# Reading a nanobody interface on a GNAT acetyltransferase

The target is a GNAT-family acetyltransferase from Rubrobacter radiotolerans, possibly one domain of a larger protein. The site lies mostly on its strands and neighboring loops, where charged side chains sit among hydrophobic ones.

Target sequence: MSRPDRTSVELRPLTPGNWREFVALRVGESQRGYVDENVLALAETAVHEELAAYGAYAEGEPVGMLVFGESEPGVGMIHHVMLAEEHQGRGLGREVLRAALELARERDLGRVVLSYIPGNPAARLYESLGFRHTGKKWGEEPVMALDLRREAPG

Starting binder, a 122-residue nanobody: QVQLQESGGGLVQAGGSLRLSCAASGTISSFNVVGWYRQAPGKERELVAGILGIGRTNYADSVKGRFTISRDNAKNTVYLQMNSLKPEDTAVYYCAVGYWERFLDGNKPDYWGQGTQVTVSS

Folding the sequences together gives this model.
């Protein structure tokens, strides 16, 4: 392991056997205006077949949730991402996002996009991973993008 | 592979209403935006409204509160309800489909309809 002090995050698809654990996860009070409840995000995957839900695990524990889809050929969209309140403050949010980017790389996607509710402090985390504002908004939500093709995949 | 046909344009008095329809042939992804652009004489096409298949809408500032976009997936049709029309809304209205990030750039929809004329007289 090239970084033994770093807790890895594994993404696993939501299943009939695990989905209840993930819809039970909550962000803290200060974040509720920025992130939908996990049950709503999961419900969107039932009506939008292009979206898929993933549970984020750290050390075998459910820590967060991701909803992700291929929004156009070669482009992934992070539709929903959260980390449970009790797991915040230890760098796991960054690791969930890194796992999402690895999912995108495994699918040969060249670009990942997202939008966020203005004021959401997670925007700084997105920037730290290389996401940049596109200068456009969808409704009131700024759009950010990350170009994965900057480094050729191995 | 997607063909778009607009209808519902016409001549209307200022303050009136029109409803435009855009019938699509072919499959439209949940991540596609279906929307409306307009082009007034001597001006460039501009985005009027868009609806993303995953439920979000976007409107130009000049039409917010007056225009409403909606989608009927069973009929593969998008509607633009235009209320409180003004002479400055006079334009050819085009239905368009494209991926949402590229739609925001104002020039990237992959498929366009032939357009329908809307004329608002004072």
């Amino acid at each position: 392991m090239s970084r033994p002090d770093r807790t890895s995050v594994e993404l696993r698809p939501l299943t009939p056997g695990n989905w209840r654990e993930f819809v039970a996860l909550r962000v803290g009070e200060s974040q509720r205006g920025y992130v939908d409840e996990n049950v709503l995000a999961l419900a969107e995957t039932a009506v939008h077949e292009e979206l898929a839900a993933y549970g984020a695990y750290a050390e075998g524990e459910p820590v967060g949730m991701l909803v992700f889809g291929e929004s156009e050929p070669g482009v992934g969209m992070i539709h929903h991402v959260m980390l449970a309140e009790e797991h915040q403050g230890r760098g796991l949010g960054r690791e969930v996002l890194r796992a999402a980017l690895e999912l995108a790389r495994e699918r040969d996607l060249g670009r990942v996009v997202l939008s966020y509710i203005p004021g959401n402090p997670a925007a700084r985390l997105y920037e730290s991973l290389g996401f940049r504002h596109t200068g456009k908004k969808w409704g009131e939500e700024p759009v950010m993008a990350l170009d994965l093709r900057r480094e050729a995949p191995g | 592979q997607v063909q778009l046909q607009e209808s519902g344009g016409g001549l209307v008095q200022a303050g009136g209403s029109l409803r435009l329809s855009c019938a699509a042939s072919g499959t439209i992804s949940s991540f596609n935006v279906v929307g409306w652009y307009r082009q007034a004489p001597g001006k460039e096409r501009e985005l009027v409204a868009g609806i993303l298949g995953i439920g979000r809408t976007n409107y130009a500032d000049s039409v917010k509160g007056r225009f409403t976009i909606s989608r009927d997936n069973a009929k593969n049709t998008v509607y633009l309800q235009m209320n409180s029309l003004k002479p400055e809304d006079t334009a050819v209205y085009y239905c368009a489909v494209g991926y949402w990030e590229r739609f925001l750039d104002g020039n990237k929809p992959d498929y366009w309809g032939q357009g329908t004329q809307v004329t608002v007289s004072s």

Numbering runs sequentially along each chain, not by an antibody scheme. All structures here are computed, so read every effect on binding as a prediction rather than a measurement. Each trial edits the incumbent, the best design so far, and is compared with it.

## CDR1 and the acidic patch

Trial 1 changes S to R at position 29, G to T at 50, R to I at 56 and E to N at 101. The binder's S29 hydrogen-bonds to target E50, and its G50 grazes target W138. Its R56 meets target S115, W138 and E141, while its E101 pairs with target R111. Adding these edits should make binding weaker. The model cannot place the variant confidently, perhaps because the salt bridges to E141 and R111 are both removed.

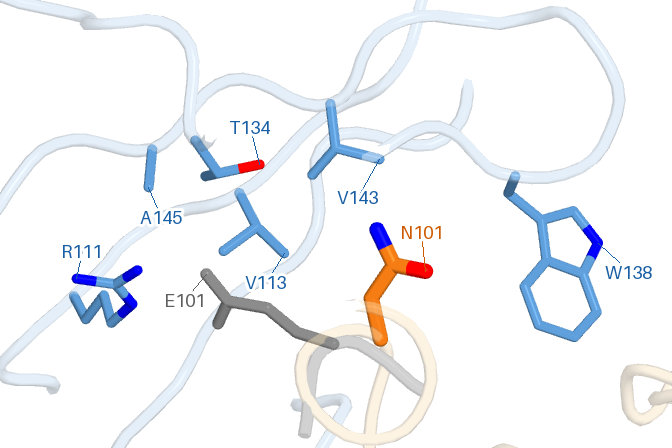
E to N at 101 near target R111 and V113, overlaid on the incumbent's pose, with the old side chain gray, the new one orange and target residues blue. In every panel, a dashed line is a polar contact in that particular model; the discussion ignores those that don't recur across predictions.

Trial 2 changes S to D at position 30 and T to D at 57. The first serine of this edited pair hydrogen-bonds to target H48 and E50; the threonine brushes target W138 and G139. Engineered into the incumbent, the edits loosen predicted binding. No reliable pose emerges. An aspartate beside target E50 could be repelled, though neither edit is tested alone.

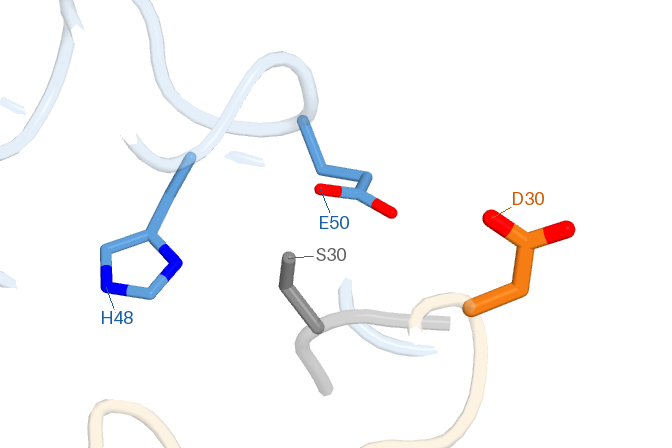
S to D at 30 beside target H48 and E50, overlaid on the incumbent's pose.

Trial 3 changes F to L at position 31 and L to I at 104. The phenylalanine lies against target E50, L51, G69 through S71, and M77; the leucine rests on target K136 through W138. Computed for this pair: weaker binding, with an uncertain pose. Both replacements remain hydrophobic, so shape may matter at one or both positions.

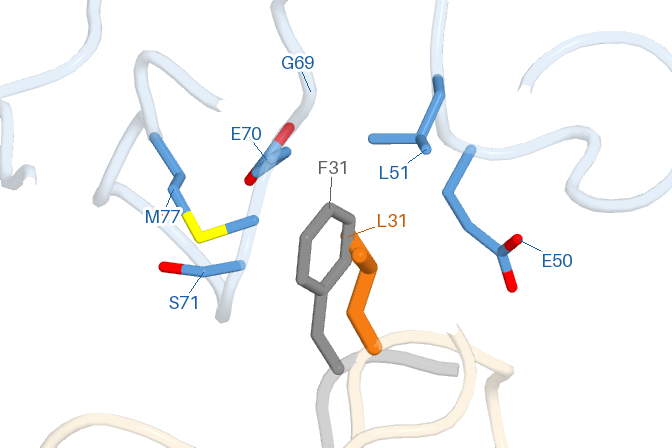
F to L at 31 among target E50, L51, S71 and M77.

Trial 4 changes G to S at position 53, R to A at 56, E to W at 101 and L to I at 104. The glycine skims target H48, and the others hold target E141, R111 and the K136 stretch, respectively. My read on the prediction: probably a loss in affinity. The variant has no dependable placement, and it sacrifices the same salt bridges as trial 1.

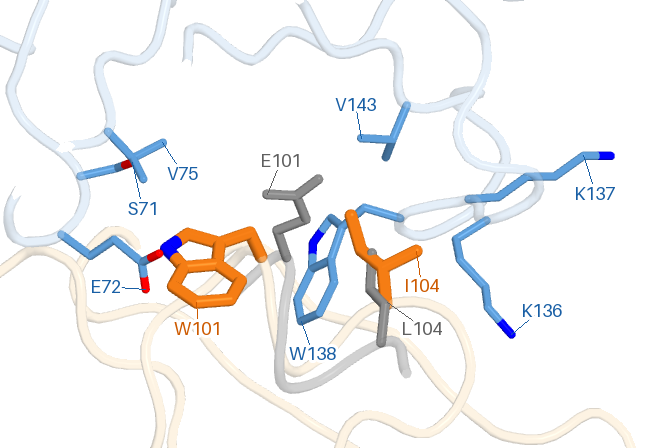
E to W at 101 and L to I at 104, overlaid on the incumbent's pose, with target E72, K136 and W138.

Trial 5 changes F to M at position 31, in the patch around target L51 and M77, and G to R at 55, which has no steady partner. Adding these edits should make binding much tighter, and this design becomes the incumbent. The binder's M31 keeps target E50, L51, S71 and M77, while its R55 forms a salt bridge with target D36 and lies against L40. Flexible packing and the new charge pair may both contribute.

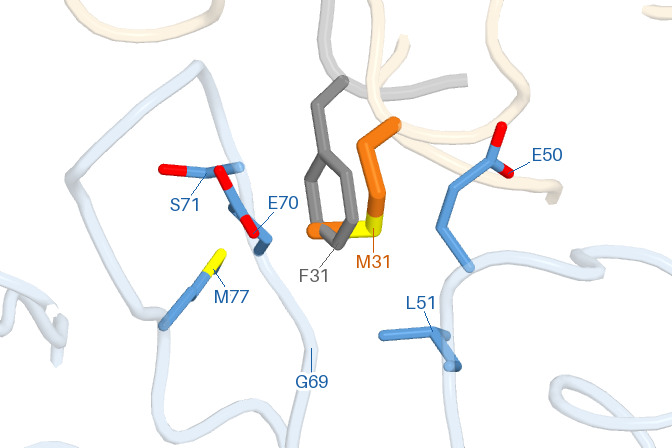
F to M at 31 with target E50, L51, S71 and M77.

## CDR2 between target H48 and W138

Trial 6 changes S to N at position 30, V to E at 33, R to M at 56 and L to Y at 104. The serine bonds to target H48 and E50. The other residues all touch target W138, and the arginine also pairs with E141. Built into the incumbent, these edits greatly loosen predicted binding and leave the pose unresolved. A carboxylate against the tryptophan and a missing salt bridge are both plausible costs.

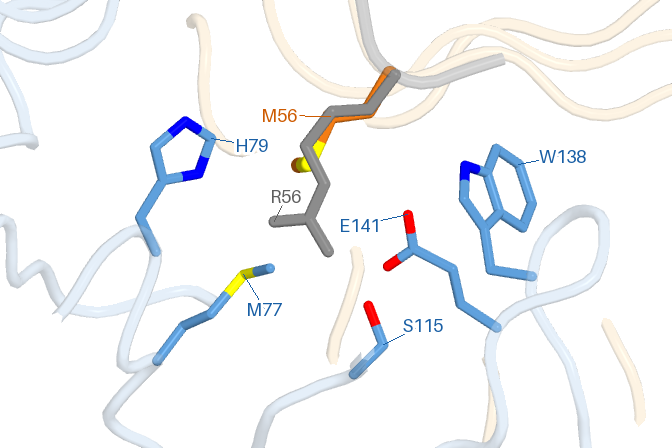
R to M at 56 near target S115, W138 and E141, overlaid on the incumbent's pose.

Trial 7 changes G to L at position 50, G to F at 53, N to H at 58 and Y to R at 99. The glycines barely reach target W138 and H48, respectively. The asparagine touches target W138 and G139, and the tyrosine covers target E72 and P73. Computed for this set: essentially unaltered binding, so the incumbent stays. The binder's L50 now meets target W138, its F53 spreads over H48, E50, L51 and H79, its H58 meets G139 and E140, and its R99 keeps E72. Losses may offset the added packing, including the salt bridge from framework K64 to target E140.

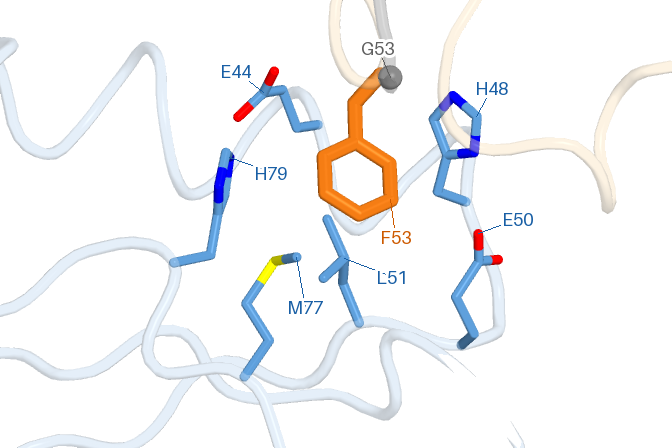
G to F at 53 among target H48, E50, L51 and H79.

Trial 8 changes L to Y at position 52, G to E at 53, T to P at 57 and N to M at 58. The leucine touches target M77, the glycine skims H48, and the threonine and asparagine lie by W138 and G139. My read on the prediction: probably a gain in affinity. This becomes the incumbent, retaining the edits of trial 5.

The binder's Y52 and M58 now pack against target W138, P57 grazes it, and E53 makes a backbone hydrogen bond with target H48. Its I54 gains target L51 and M77. Its R55 leaves target D36 and takes over S115 and E141 from R56. Better enclosure of the tryptophan may explain the gain, but no edit earns the credit alone.

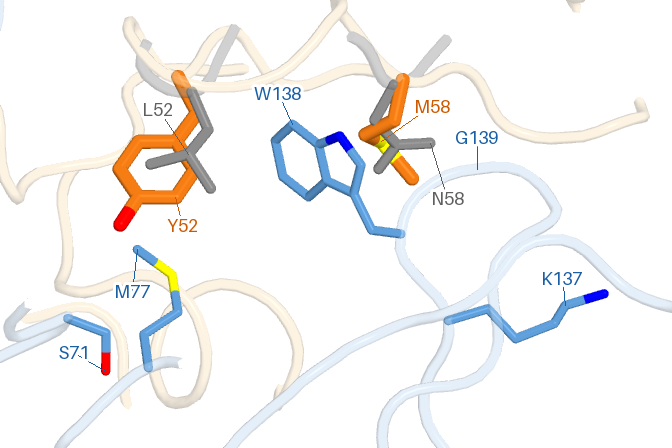
N to M at 58 and L to Y at 52 around target M77, W138 and G139.

Trial 9 changes I to L at position 51, R to P at 55, Y to F at 99 and L to V at 104. The isoleucine only brushes target W138, while the arginine holds target S115, W138 and E141. The tyrosine covers target E72 and P73, and the leucine K136 through W138. Adding these edits should make binding much weaker. No trustworthy pose results. Proline cannot replace arginine's salt bridge and may also distort the loop.

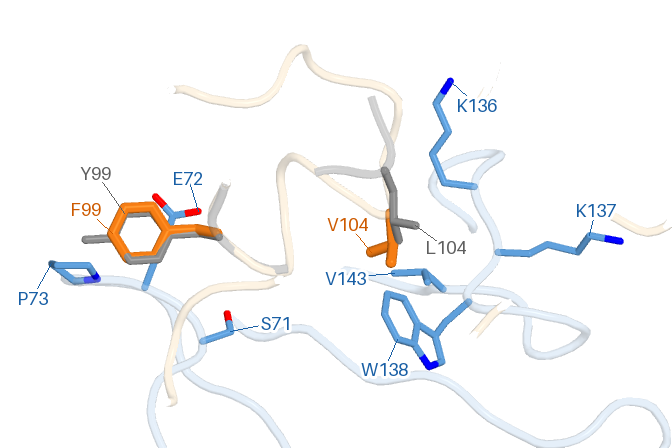
L to V at 104 and Y to F at 99, overlaid on the incumbent's pose, near target E72, P73 and W138.

Trial 10 changes I to H at position 54 and Y to K at 99. The isoleucine nestles among target H48, L51, M77 and H79; the tyrosine rests on target E72 and P73. Engineered into the incumbent, the pair sharply loosens predicted binding, and placement is uncertain. Since arginine at 99 is tolerated in trial 7, a polar ring in the hydrophobic niche at 54 is the likelier suspect.

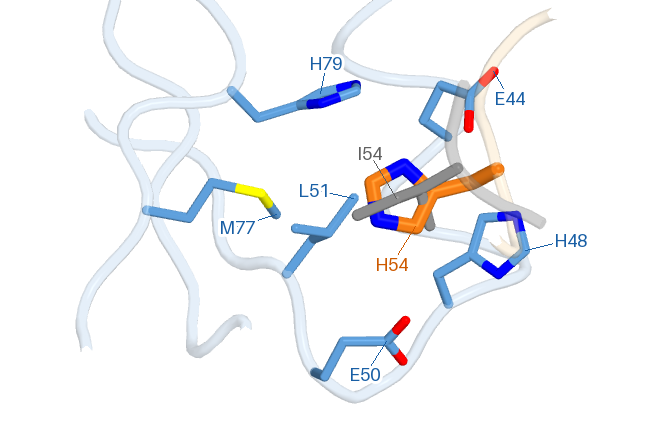
I to H at 54 among target H48, L51, M77 and H79, overlaid on the incumbent's pose.

## CDR3 and its neighbors across the strands

Trial 11 changes N to S at position 32, which has no steady partner, and W to L at 100, which covers target V113 through S115, W138 and V143. Computed for this pair: about the same binding, so the incumbent stays. The serine makes no steady contact, and the leucine keeps only target W138. Meanwhile, binder Y52 gains target M77 and binder R55 bonds to target H79. Such adjustments may compensate for the smaller side chain.

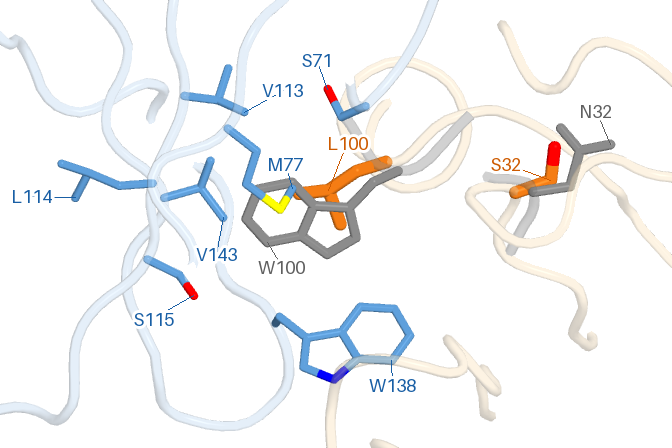
W to L at 100 and N to S at 32, with target M77, V113, W138 and V143.

Trial 12 changes G to T at position 50 and I to L at 51, both at the fringe of target W138. My read on the prediction: probably a large loss in affinity. The threonine still grazes the tryptophan, and the leucine has no steady partner. Binder K64 loses target E140, binder R56 loses its backbone bond to target W138, and binder E101 sits near the like-charged target E72. The effect seems indirect, and bulk alone cannot explain it, since trial 7 accommodates leucine at 50.

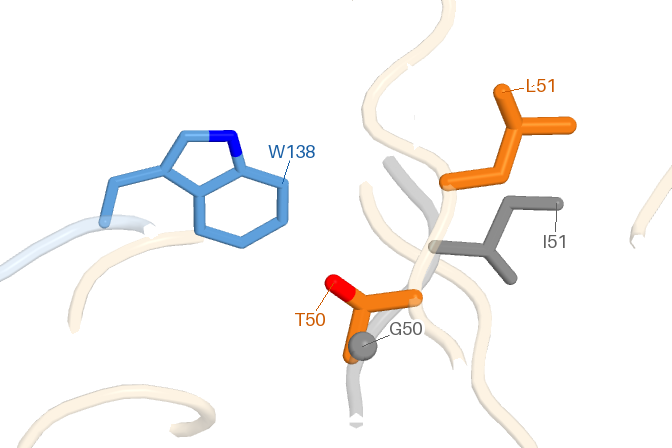
G to T at 50 and I to L at 51 beside target W138.

Trial 13 changes S to A at position 30, R to G at 55, Y to F at 99 and E to V at 101. In order, these residues contact target E50, the S115/W138/E141 cluster, E72 and P73, and R111. Adding these edits should make binding much weaker. The model finds no convincing pose, plausibly because every edit strips away a polar or charged group.

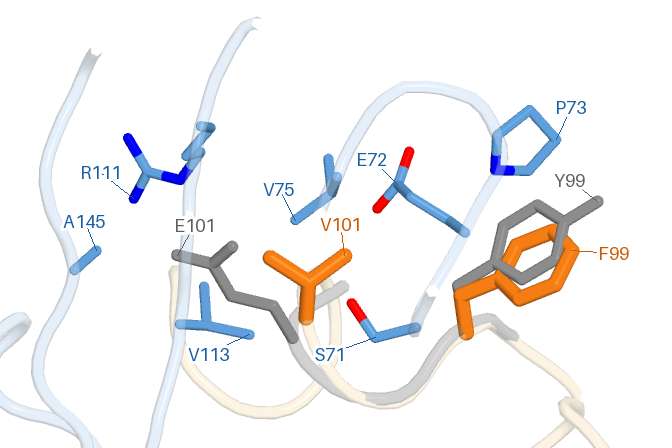
E to V at 101 and Y to F at 99, overlaid on the incumbent's pose, near target E72, P73 and R111.

Trial 14 changes G to S at position 50, Y to L at 99, W to E at 100 and E to F at 101. The glycine skims target W138, while the CDR3 residues span target E72, P73, V113, W138, V143 and R111. Built into the incumbent, the edits greatly loosen predicted binding, with no assured pose. They probably mismatch the surface, placing charge on a hydrophobic patch and removing the partner of target R111.

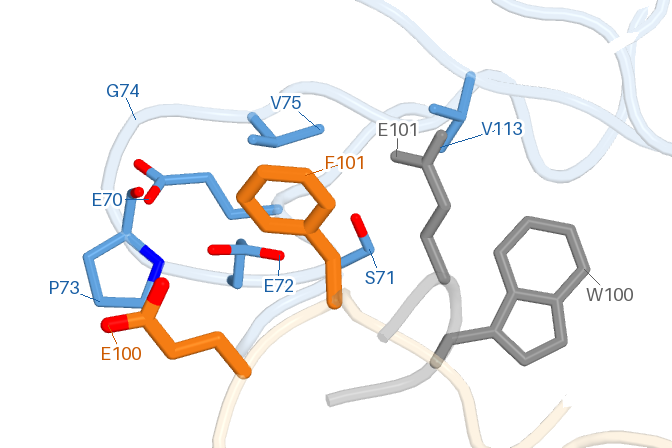
W to E at 100 and E to F at 101, overlaid on the incumbent's pose, near target S71, E72 and V113.

Trial 15 changes Y to F at position 99, against target E72 and P73, and D to F at 105, against target K136. Computed for this pair: much weaker binding. Both phenylalanines keep those partners, and the one at 105 adds target T134, but binder E101 again lies near target E72. The packing explains little; the lost hydroxyl or the lost negative charge beside the lysine may matter.

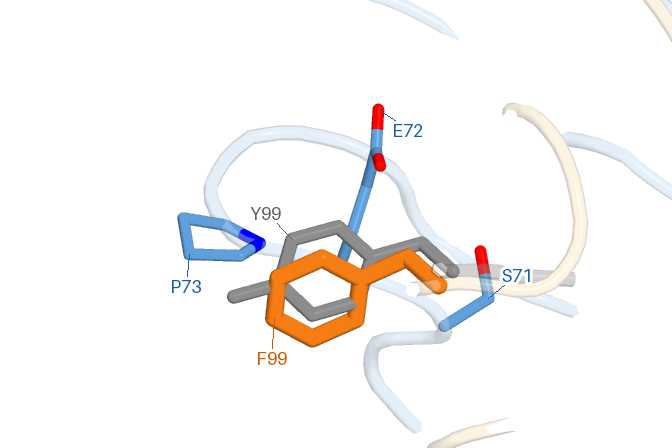
Y to F at 99 against target S71, E72 and P73.

Trial 16 changes Y to F at position 52, P to S at 57, Y to K at 99 and L to F at 104. The residues at 52, 57 and 104 border target W138, and the one at 99 covers target E72 and P73. My read on the prediction: probably a large loss in affinity. Without a reliable pose, the cause remains open.

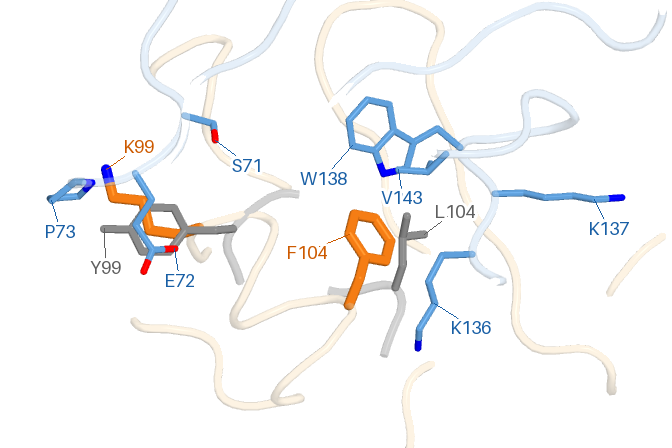
L to F at 104 and Y to K at 99, overlaid on the incumbent's pose, near target E72, K136 and W138.

Trial 17 changes S to L at position 30, which hydrogen-bonds to target E50, and L to F at 104, which rests on target K136 through W138. Adding these edits should make binding much weaker. The new leucine hardly reaches target E50. The phenylalanine packs on target K136, W138 and V143 and makes a backbone bond with K136, yet binder E101 again approaches target E72. The lost hydrogen bond at 30 or a shifted CDR3 could be responsible.

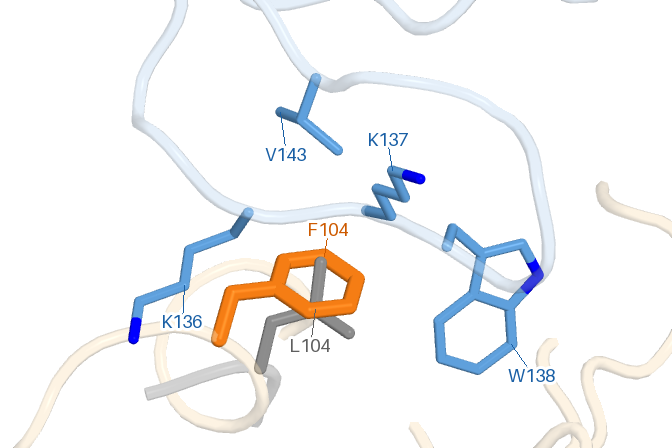
L to F at 104 among target K136, K137, W138 and V143.

## The whole interface

The best design is that of trial 8, carrying M31, Y52, E53, R55, P57 and M58. It is predicted to bind much more tightly than the start, with moderate confidence in the modeled interface.

Final sequence: QVQLQESGGGLVQAGGSLRLSCAASGTISSMNVVGWYRQAPGKERELVAGIYEIRRPMYADSVKGRFTISRDNAKNTVYLQMNSLKPEDTAVYYCAVGYWERFLDGNKPDYWGQGTQVTVSS

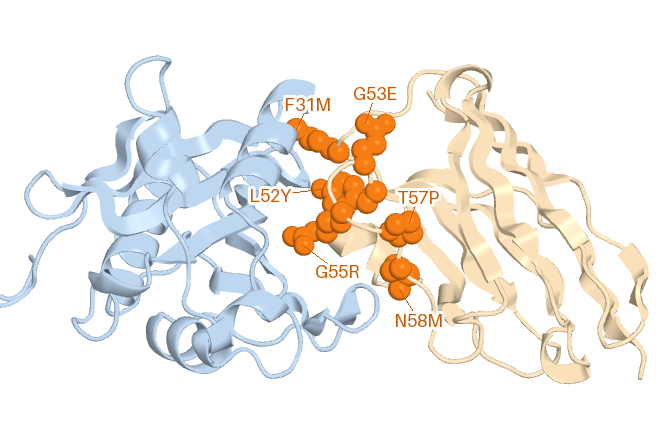
The final complex, with the target pale blue, the binder pale orange and side chains that differ from the start as orange spheres.

The predictions favor a binder that surrounds target W138 with hydrophobic and aromatic side chains, here V33, Y52, M58, W100 and L104, although leucine can serve at 100. They favor isoleucine at binder position 54 against target L51 and M77, and methionine at 31 near target S71.

Around this core, they favor matched polar partners: binder S30 with target E50, R55 with E141, K64 with E140, E101 with R111, and R102 with E72. Binder Y99 and D105 also appear worth keeping.

They disfavor removing the arginine that serves target E141 or the glutamate that serves R111, placing charge on the hydrophobic core, and crowding acids together. Every variant that replaces binder S30, I51 or L104 also fares worse. Because the edits come in groups, these preferences are inferences, but they suggest caution even with conservative substitutions.